Side-chain changes in a minibinder against a Campylobacter transporter

The target is a Campylobacter transporter, possibly just one domain of it: MNILKGYFSSLQNEGDILSVKIDVLGVEFSVLMLDFSSFDFGGELELIFKEHELCFANLGANLSVENCFEARICRIKKGHILWHIFFKFKHFELGSIVDAKKGEELDLKIGQNKLCFVKANDITLRKTNV

The starting design is a 69-residue minibinder: KTEKEKLREAYDDAQNERKNYGISLLLETRAIQNSPESSEEEKREAREELAAFRKEFQAFRKEYERVMQ

This is the structural model for those sequences.
């Protein structure tokens, strides 16, 4: 499970759909929410998404996904079927799961910079527990 | 992972699944309400389904907040 921490920046509403902007150390993230219940955006917030929801491409890719950020491969765990790629983004460590054959085809190595991406509807927003 | 962390992950997953279902339901309901080809019965059924979902989503949200305390 990937966790980022940030602070509320702004929101837009259309019908019962909220598009929420969160500032994560100067990088803006978008989160989709339903406006069916009040949510207190004050204080530190956690952005939560699964490791199979974090994808990546070569730098410079033009994608339809709202949340794109550059990160560096810092660790690779190779299984027979799946590889677990770890990215350093700011002080966070994020995981991405890829097929082992694809990992070989891409020649993934520690130190490579990639354009990481995650869809706004794949992120769950919650309050940081104190 | 602790048992509490496993429970939080399960609830986070369930909340996100309901959110994504709710987004799809909202878009489908909007399309039905705005279609001249939809019957009044179809429009009514869509509104009722959305209202039921909203209540269920709010109830699940309260349970989620209770568990996360």
């Amino acid at each position: 499970m990937n966790i980022l921490k940030g602070y509320f920046s702004s929101l837009q509403n259309e019908g019962d759909i909220l598009s929420v902007k969160i500032d994560v150390l100067g990088v803006e993230f978008s989160v989709l929410m339903l406006d069916f219940s009040s949510f207190d955006f004050g204080g530190e917030l956690e952005l939560i998404f699964k490791e199979h929801e974090l994808c990546f491409a070569n730098l410079g890719a033009n994608l339809s996904v709202e949340n794109c950020f550059e990160a560096r491969i810092c660790r690779i765990k190779k299984g027979h079927i799946l590889w677990h790629i770890f990215f350093k983004f700011k002080h966070f460590e994020l995981g991405s799961i890829v097929d082992a054959k694809k990992g070989e085809e891409l020649d993934l190595k520690i130190g490579q910079n990639k354009l990481c991406f995650v869809k706004a509807n794949d992120i769950t927003l919650r309050k940081t527990n104190v | 992972k602790t048992e509490k962390e496993k429970l939080r992950e399960a609830y986070d997953d369930a909340q996100n699944e309901r959110k994504n279902y709710g987004i799809s339901l909202l878009l489908e309901t909007r399309a039905i309400q705005n279609s001249p080809e939809s019957s009044e019965e179809e429009k009514r059924e869509a509104r009722e389904e959305l209202a039921a979902f909203r209540k269920e989503f709010q109830a699940f949200r309260k349970e989620y907040e209770r568990v996360m305390q």

All structures and outcomes here are computed, with each change's effect inferred from a predicted interface rather than measured.

Two binder helices meet the target. On helix 1, Lys19 hydrogen-bonds to the backbone of target Leu32, Asn121 and Ile123, while Asp12 and Asp13 form salt bridges with target Arg126 and Lys50. On helix 2, Phe53 and Phe57 rest against target Leu34 and Phe36.

Each variant is made from, and compared with, the reference: the best design so far. Changed residues are the binder's, and their contact partners the target's.

1. Problem: Arg8 lies near the like-charged target Arg126, and Gln58 contacts Phe36 and hydrogen-bonds to its backbone. Is Arg8→Glu/Gln58→Ser likely to hurt the interaction? Solution: Yes, it is predicted to. Both new residues only graze those partners. Losing the glutamine's hold may outweigh any relief of repulsion, though the changes are not separated.

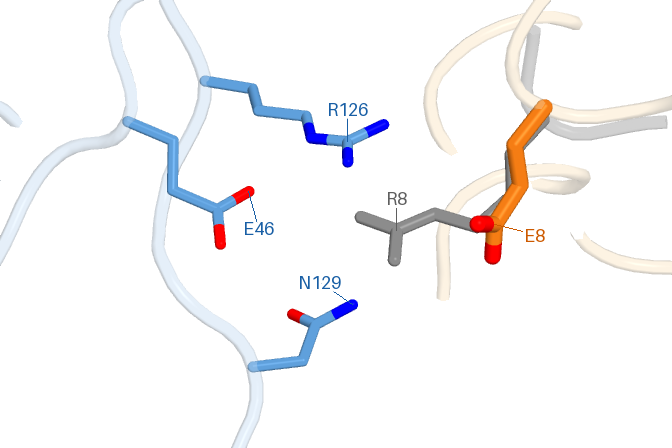
Arg8→Glu with target Arg126 and Asn129; close-ups show the old side chain gray, the new one orange and target residues blue. These views use one predicted model apiece and draw its polar contacts as dashes; the description keeps to bonds found in a majority of the models.

2. Problem: Arg8 neighbours target Arg126, and Arg61 on helix 2 brushes Ser37 and Phe39. Is Arg8→Val/Arg61→Lys predicted to be the better binder? Solution: No, it is predicted comparable. Both new residues make only marginal contact, so removing the like charge apparently gains little.

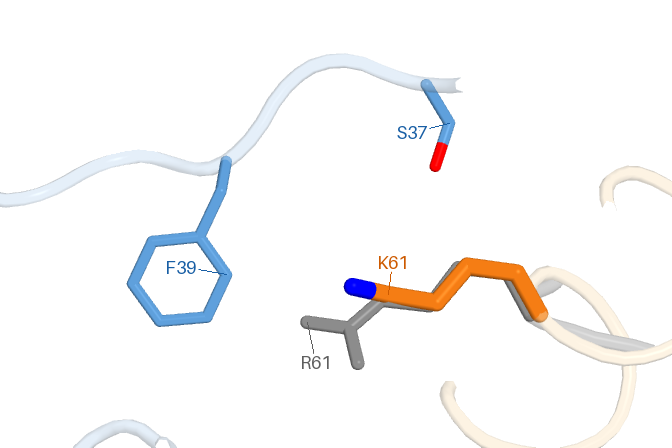
Arg61→Lys with target Ser37 and Phe39.

3. Problem: Asn16 on helix 1 skims target Glu53 and Asn121 through Thr124, while Gln58 holds Phe36. How does Asn16→Arg/Gln58→Met alter the interaction? Solution: The predicted interaction is diminished. Arg16 pairs with Glu53 but presses against positive Lys50. Met58 and binder Asn20 no longer hydrogen-bond to the target backbone, which probably adds to the cost.

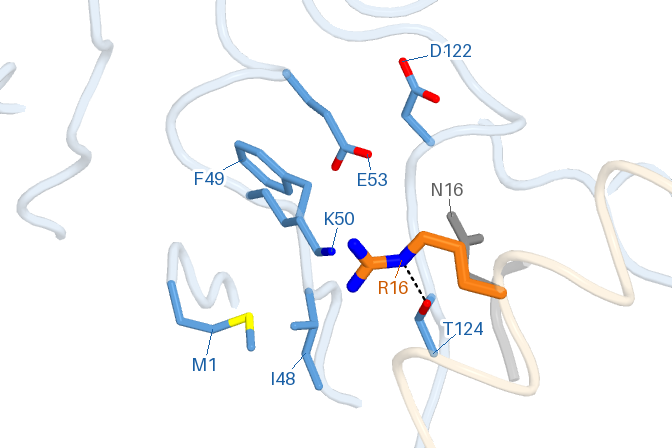
Asn16→Arg with target Lys50, Glu53 and Thr124.

4. Problem: Arg8 sits by target Arg126, and Arg30 on helix 1 grazes Glu14 and Gly15. True or false: Arg8→His/Arg30→Met and the reference should bind about equally? Solution: False; predicted binding is worse. His8 hardly reaches Arg126, Met30 has no stable partner, and binder Asn20 loses its hydrogen bond. Removing positive charge near Glu14 may contribute.

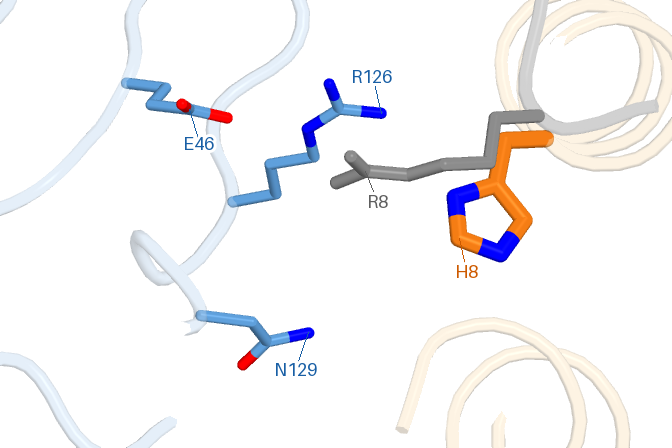
Arg8→His with target Glu46, Arg126 and Asn129.

5. Problem: Lys19 bonds to the target backbone at Leu32, Asn121 and Ile123, while Arg54 on helix 2 pairs with Asp16 and leans on Phe36. Is predicted binding stronger or weaker with Lys19→Phe/Arg54→Pro? Solution: Far weaker. The binder cannot be placed reliably, so its contacts are unknown. Phenylalanine cannot supply lysine's hydrogen bonds and proline disrupts helices; either could be responsible.

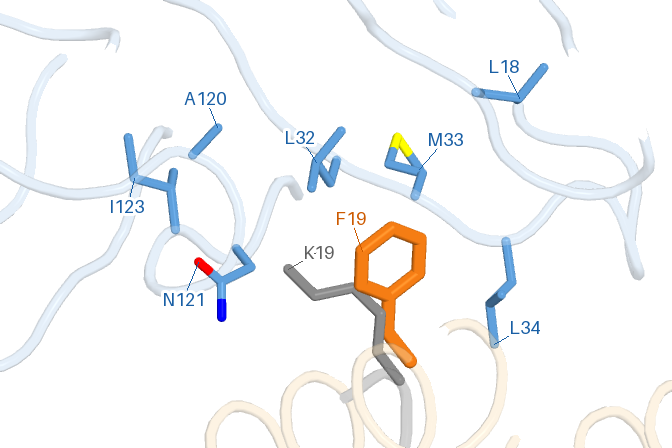
Lys19→Phe, laid onto the earlier design's pose, with target Leu32, Asn121 and Ile123.

6. Problem: Arg61 only brushes the target loop residues Ser37 and Phe39. Is Arg61→Phe likely to hurt the interaction? Solution: No, it is predicted to help, and the variant becomes the reference. Phe61 settles against both residues, suggesting that this loop prefers a large nonpolar partner to a flexible, charged one.

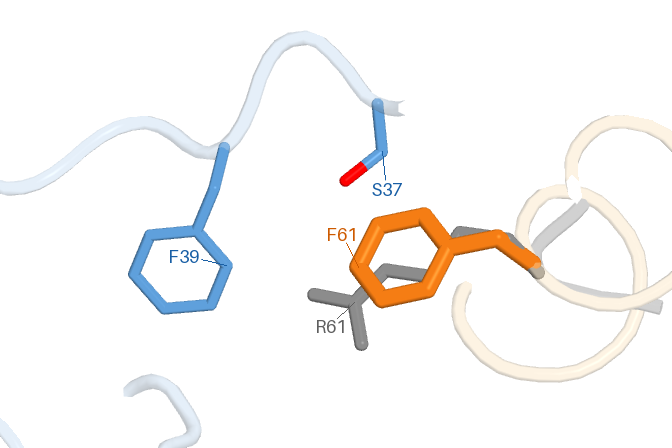
Arg61→Phe with target Ser37 and Phe39.

7. Problem: Phe57 rests on target Leu34 and Phe36. Is Phe57→Tyr predicted to be the better binder? Solution: No, it is predicted comparable. Tyrosine keeps both contacts, so the ring seems to be what matters.

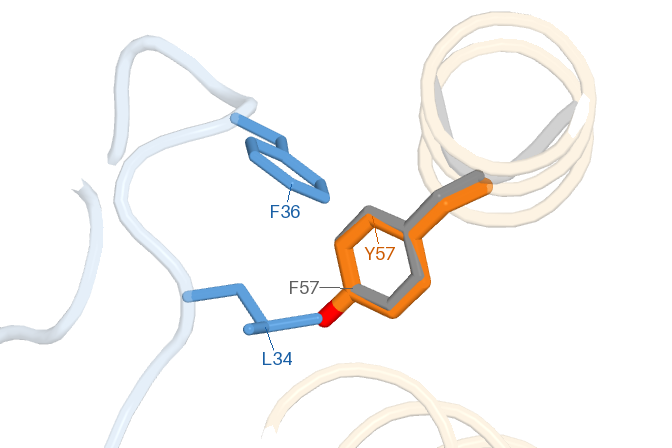
Phe57→Tyr with target Leu34 and Phe36.

8. Problem: Tyr64 on helix 2 lightly touches the target strand at Thr124 and Arg126. How does Tyr64→Leu alter the interaction? Solution: The modelled interaction is diminished. Leu64 makes no lasting contact, perhaps for lack of reach, and binder Arg8 now lies close to the like-charged Arg126.

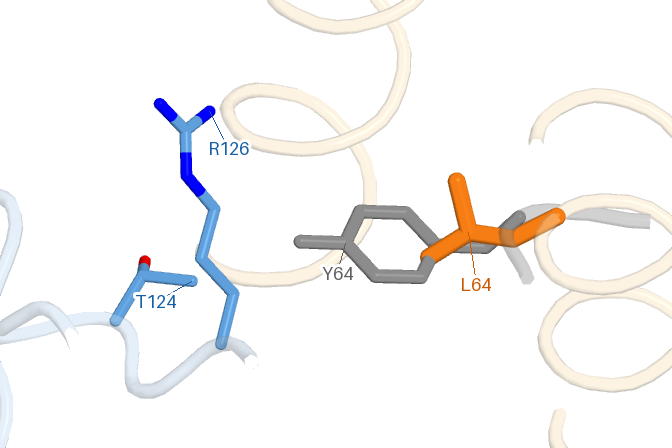
Tyr64→Leu with target Thr124 and Arg126.

9. Problem: Phe61 lies against target Ser37 and Phe39. True or false: Phe61→Gly and the reference should bind about equally? Solution: False; predicted binding is worse. Glycine leaves the loop uncovered and may also loosen helix 2.

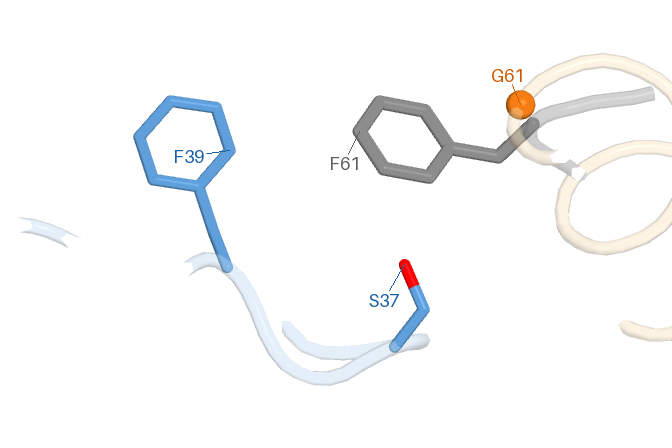
Phe61→Gly with target Ser37 and Phe39.

10. Problem: Leu27 on helix 1 grazes target Ile17. Is predicted binding stronger or weaker with Leu27→Met? Solution: Neither; about equal. Met27 finds no consistent partner, but there is probably little here to lose.

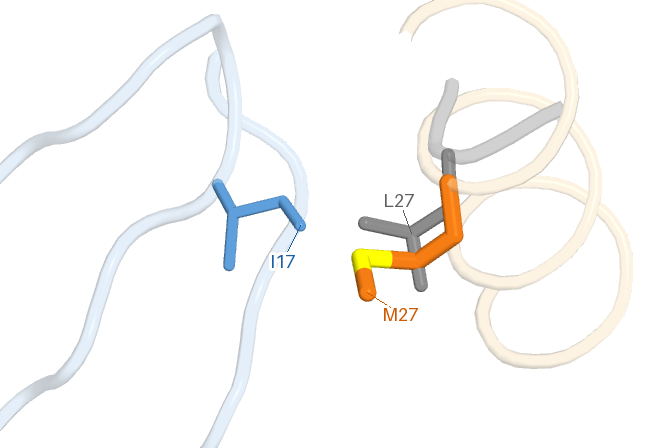
Leu27→Met with target Ile17.

11. Problem: Leu26 on helix 1 sits against target Asp16 and Phe36. Is Leu26→Arg likely to hurt the interaction? Solution: Yes, the prediction is weaker binding. Arg26 shifts to Ile17 without forming a salt bridge to Asp16, and binder Phe61 loses Phe39. A long, charged side chain seems to fit this largely nonpolar patch poorly.

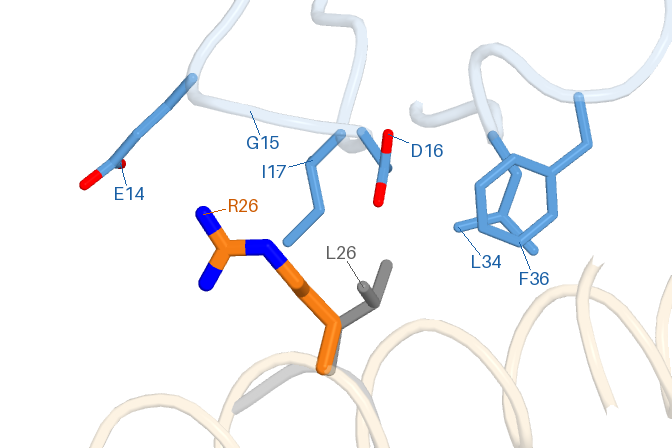
Leu26→Arg with target Asp16, Ile17 and Phe36.

12. Problem: Phe61 covers target Ser37 and Phe39. Is Phe61→Met predicted to be the better binder? Solution: No, it is predicted comparable, and Phe61 stays. Methionine keeps only Ser37, suggesting that nonpolar bulk can serve without a ring.

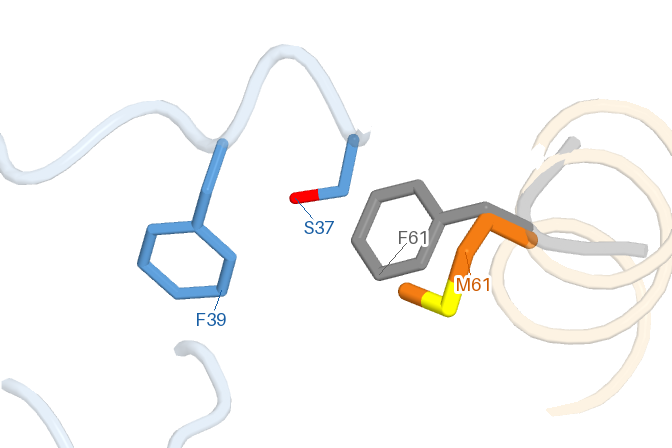
Phe61→Met with target Ser37 and Phe39.

13. Problem: Gln15 on helix 1 skims target Thr124 and Leu125, while Arg54 engages Asp16 and Phe36. How does Gln15→Met/Arg54→Met alter the interaction? Solution: The computed interaction is diminished. Met15 rests on Thr124, but Met54 gives up the salt bridge and most contact with Phe36. Those losses are a plausible cause, though neither change is tested alone.

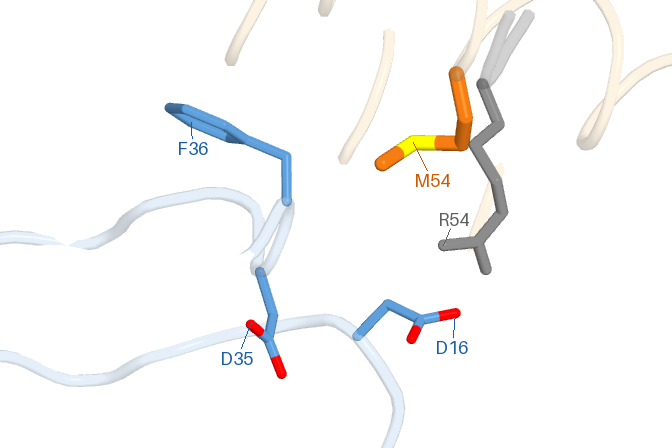
Arg54→Met with target Asp16, Asp35 and Phe36.

14. Problem: Leu26 contacts target Asp16 and Phe36, and Met68, at the end of helix 2, scarcely reaches Arg126 and Asn129. True or false: Leu26→Val/Met68→Gln and the reference should bind about equally? Solution: False; predicted binding is better, and both changes carry forward. Val26 fits against Asp16 and Ile17. Gln68 hydrogen-bonds to Arg126 and, through its own backbone, to Asn129. The repacking, the new bonds or both may explain the gain.

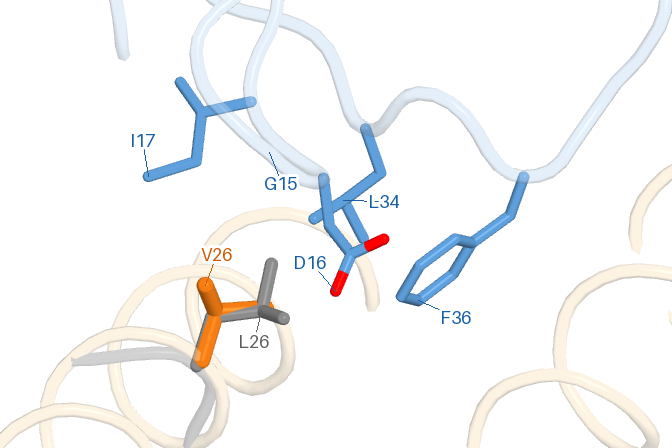
Leu26→Val with target Asp16, Ile17 and Phe36.

15. Problem: Arg8 lies near the positive charge of target Arg126. Is predicted binding stronger or weaker with Arg8→Tyr? Solution: Far weaker. Tyr8 only grazes Arg126, and binder Gln68 loses its hydrogen bond to that residue. This may contribute, but the contacts do not explain so large a drop.

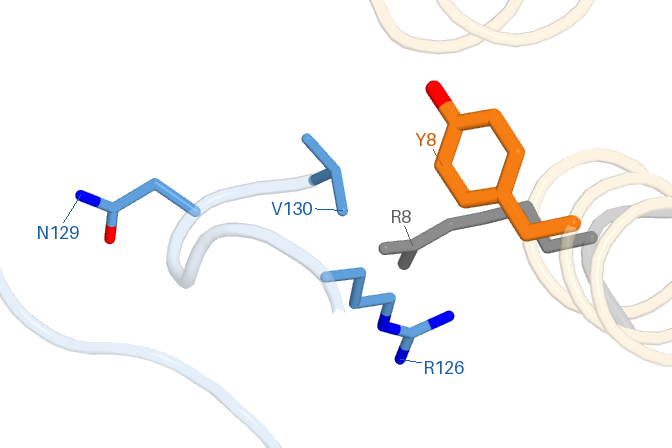
Arg8→Tyr with target Arg126, Asn129 and Val130.

16. Problem: Asp12 forms a salt bridge with target Arg126. Is Asp12→Ile likely to hurt the interaction? Solution: No, it is expected to help, and the variant becomes the reference. Ile12 nestles among Met1, Ile48 and Thr124. Binder Tyr64 gains a hydrogen bond to the Leu125 backbone, and binder Gln68 leans on Arg126. Covering this mostly nonpolar patch appears to be worth more than the charge pair.

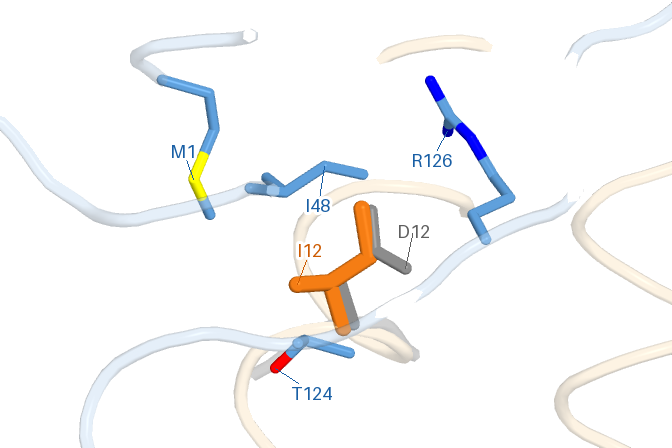
Asp12→Ile with target Met1, Ile48, Thr124 and Arg126.

17. Problem: Phe57 still rests on target Leu34 and Phe36. Is Phe57→Tyr predicted to be the better binder in this new setting? Solution: No, it is again predicted comparable. Both contacts persist, and the hydroxyl seems to add nothing.

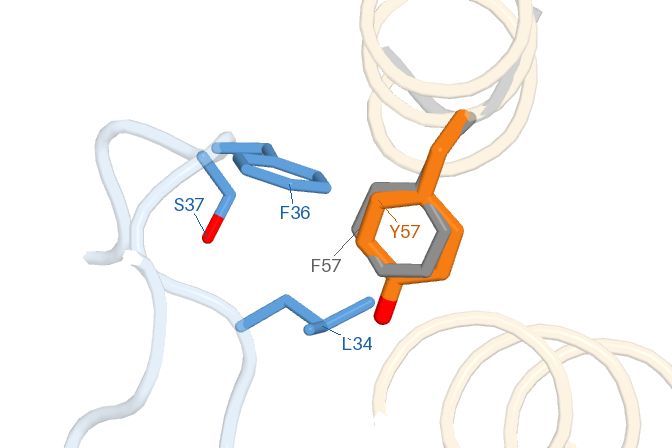
Phe57→Tyr with target Leu34, Phe36 and Ser37.

The best design is variant 16, carrying Asp12→Ile/Leu26→Val/Arg61→Phe/Met68→Gln. Its interface is modelled confidently, and it is predicted to bind far better than the start.

Final sequence: KTEKEKLREAYIDAQNERKNYGISLVLETRAIQNSPESSEEEKREAREELAAFRKEFQAFFKEYERVQQ

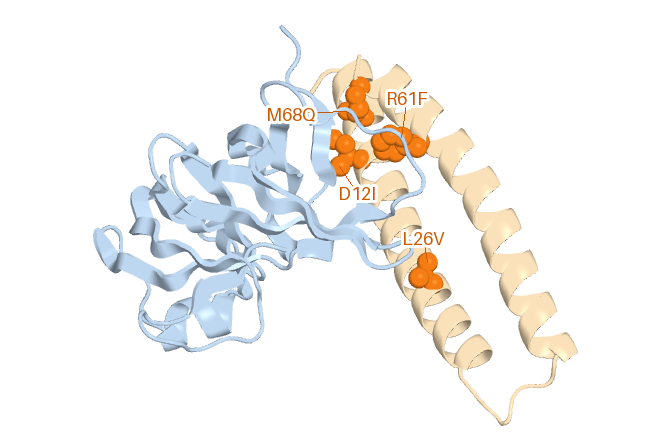
The final complex, with the target pale blue, the binder pale orange and side chains that differ from the start as orange spheres.

The predictions favor a binder that covers the target's nonpolar patches. That means isoleucine at binder position 12 against target Met1 and Ile48, either phenylalanine or tyrosine at 57 against Leu34 and Phe36, phenylalanine or methionine at 61 by the Ser37 loop, and an aliphatic residue at 26.

Polar contacts accompany this packing in the favored design. Binder Asn16, Lys19, Asn20, Gln58 and Tyr64 hydrogen-bond to the target backbone, binder Arg30 and Arg54 pair with target Glu14 and Asp16, and binder Gln68 bonds to target Arg126. Support for most of these comes from paired changes, so their individual worth is uncertain.

The predictions disfavor glycine at 61, leucine at 64, arginine at 26, and especially tyrosine at 8 or the combination Lys19→Phe/Arg54→Pro. They also caution against judging by charge alone: near target Arg126, the best design keeps the like-charged binder Arg8 and trades a salt bridge for nonpolar packing.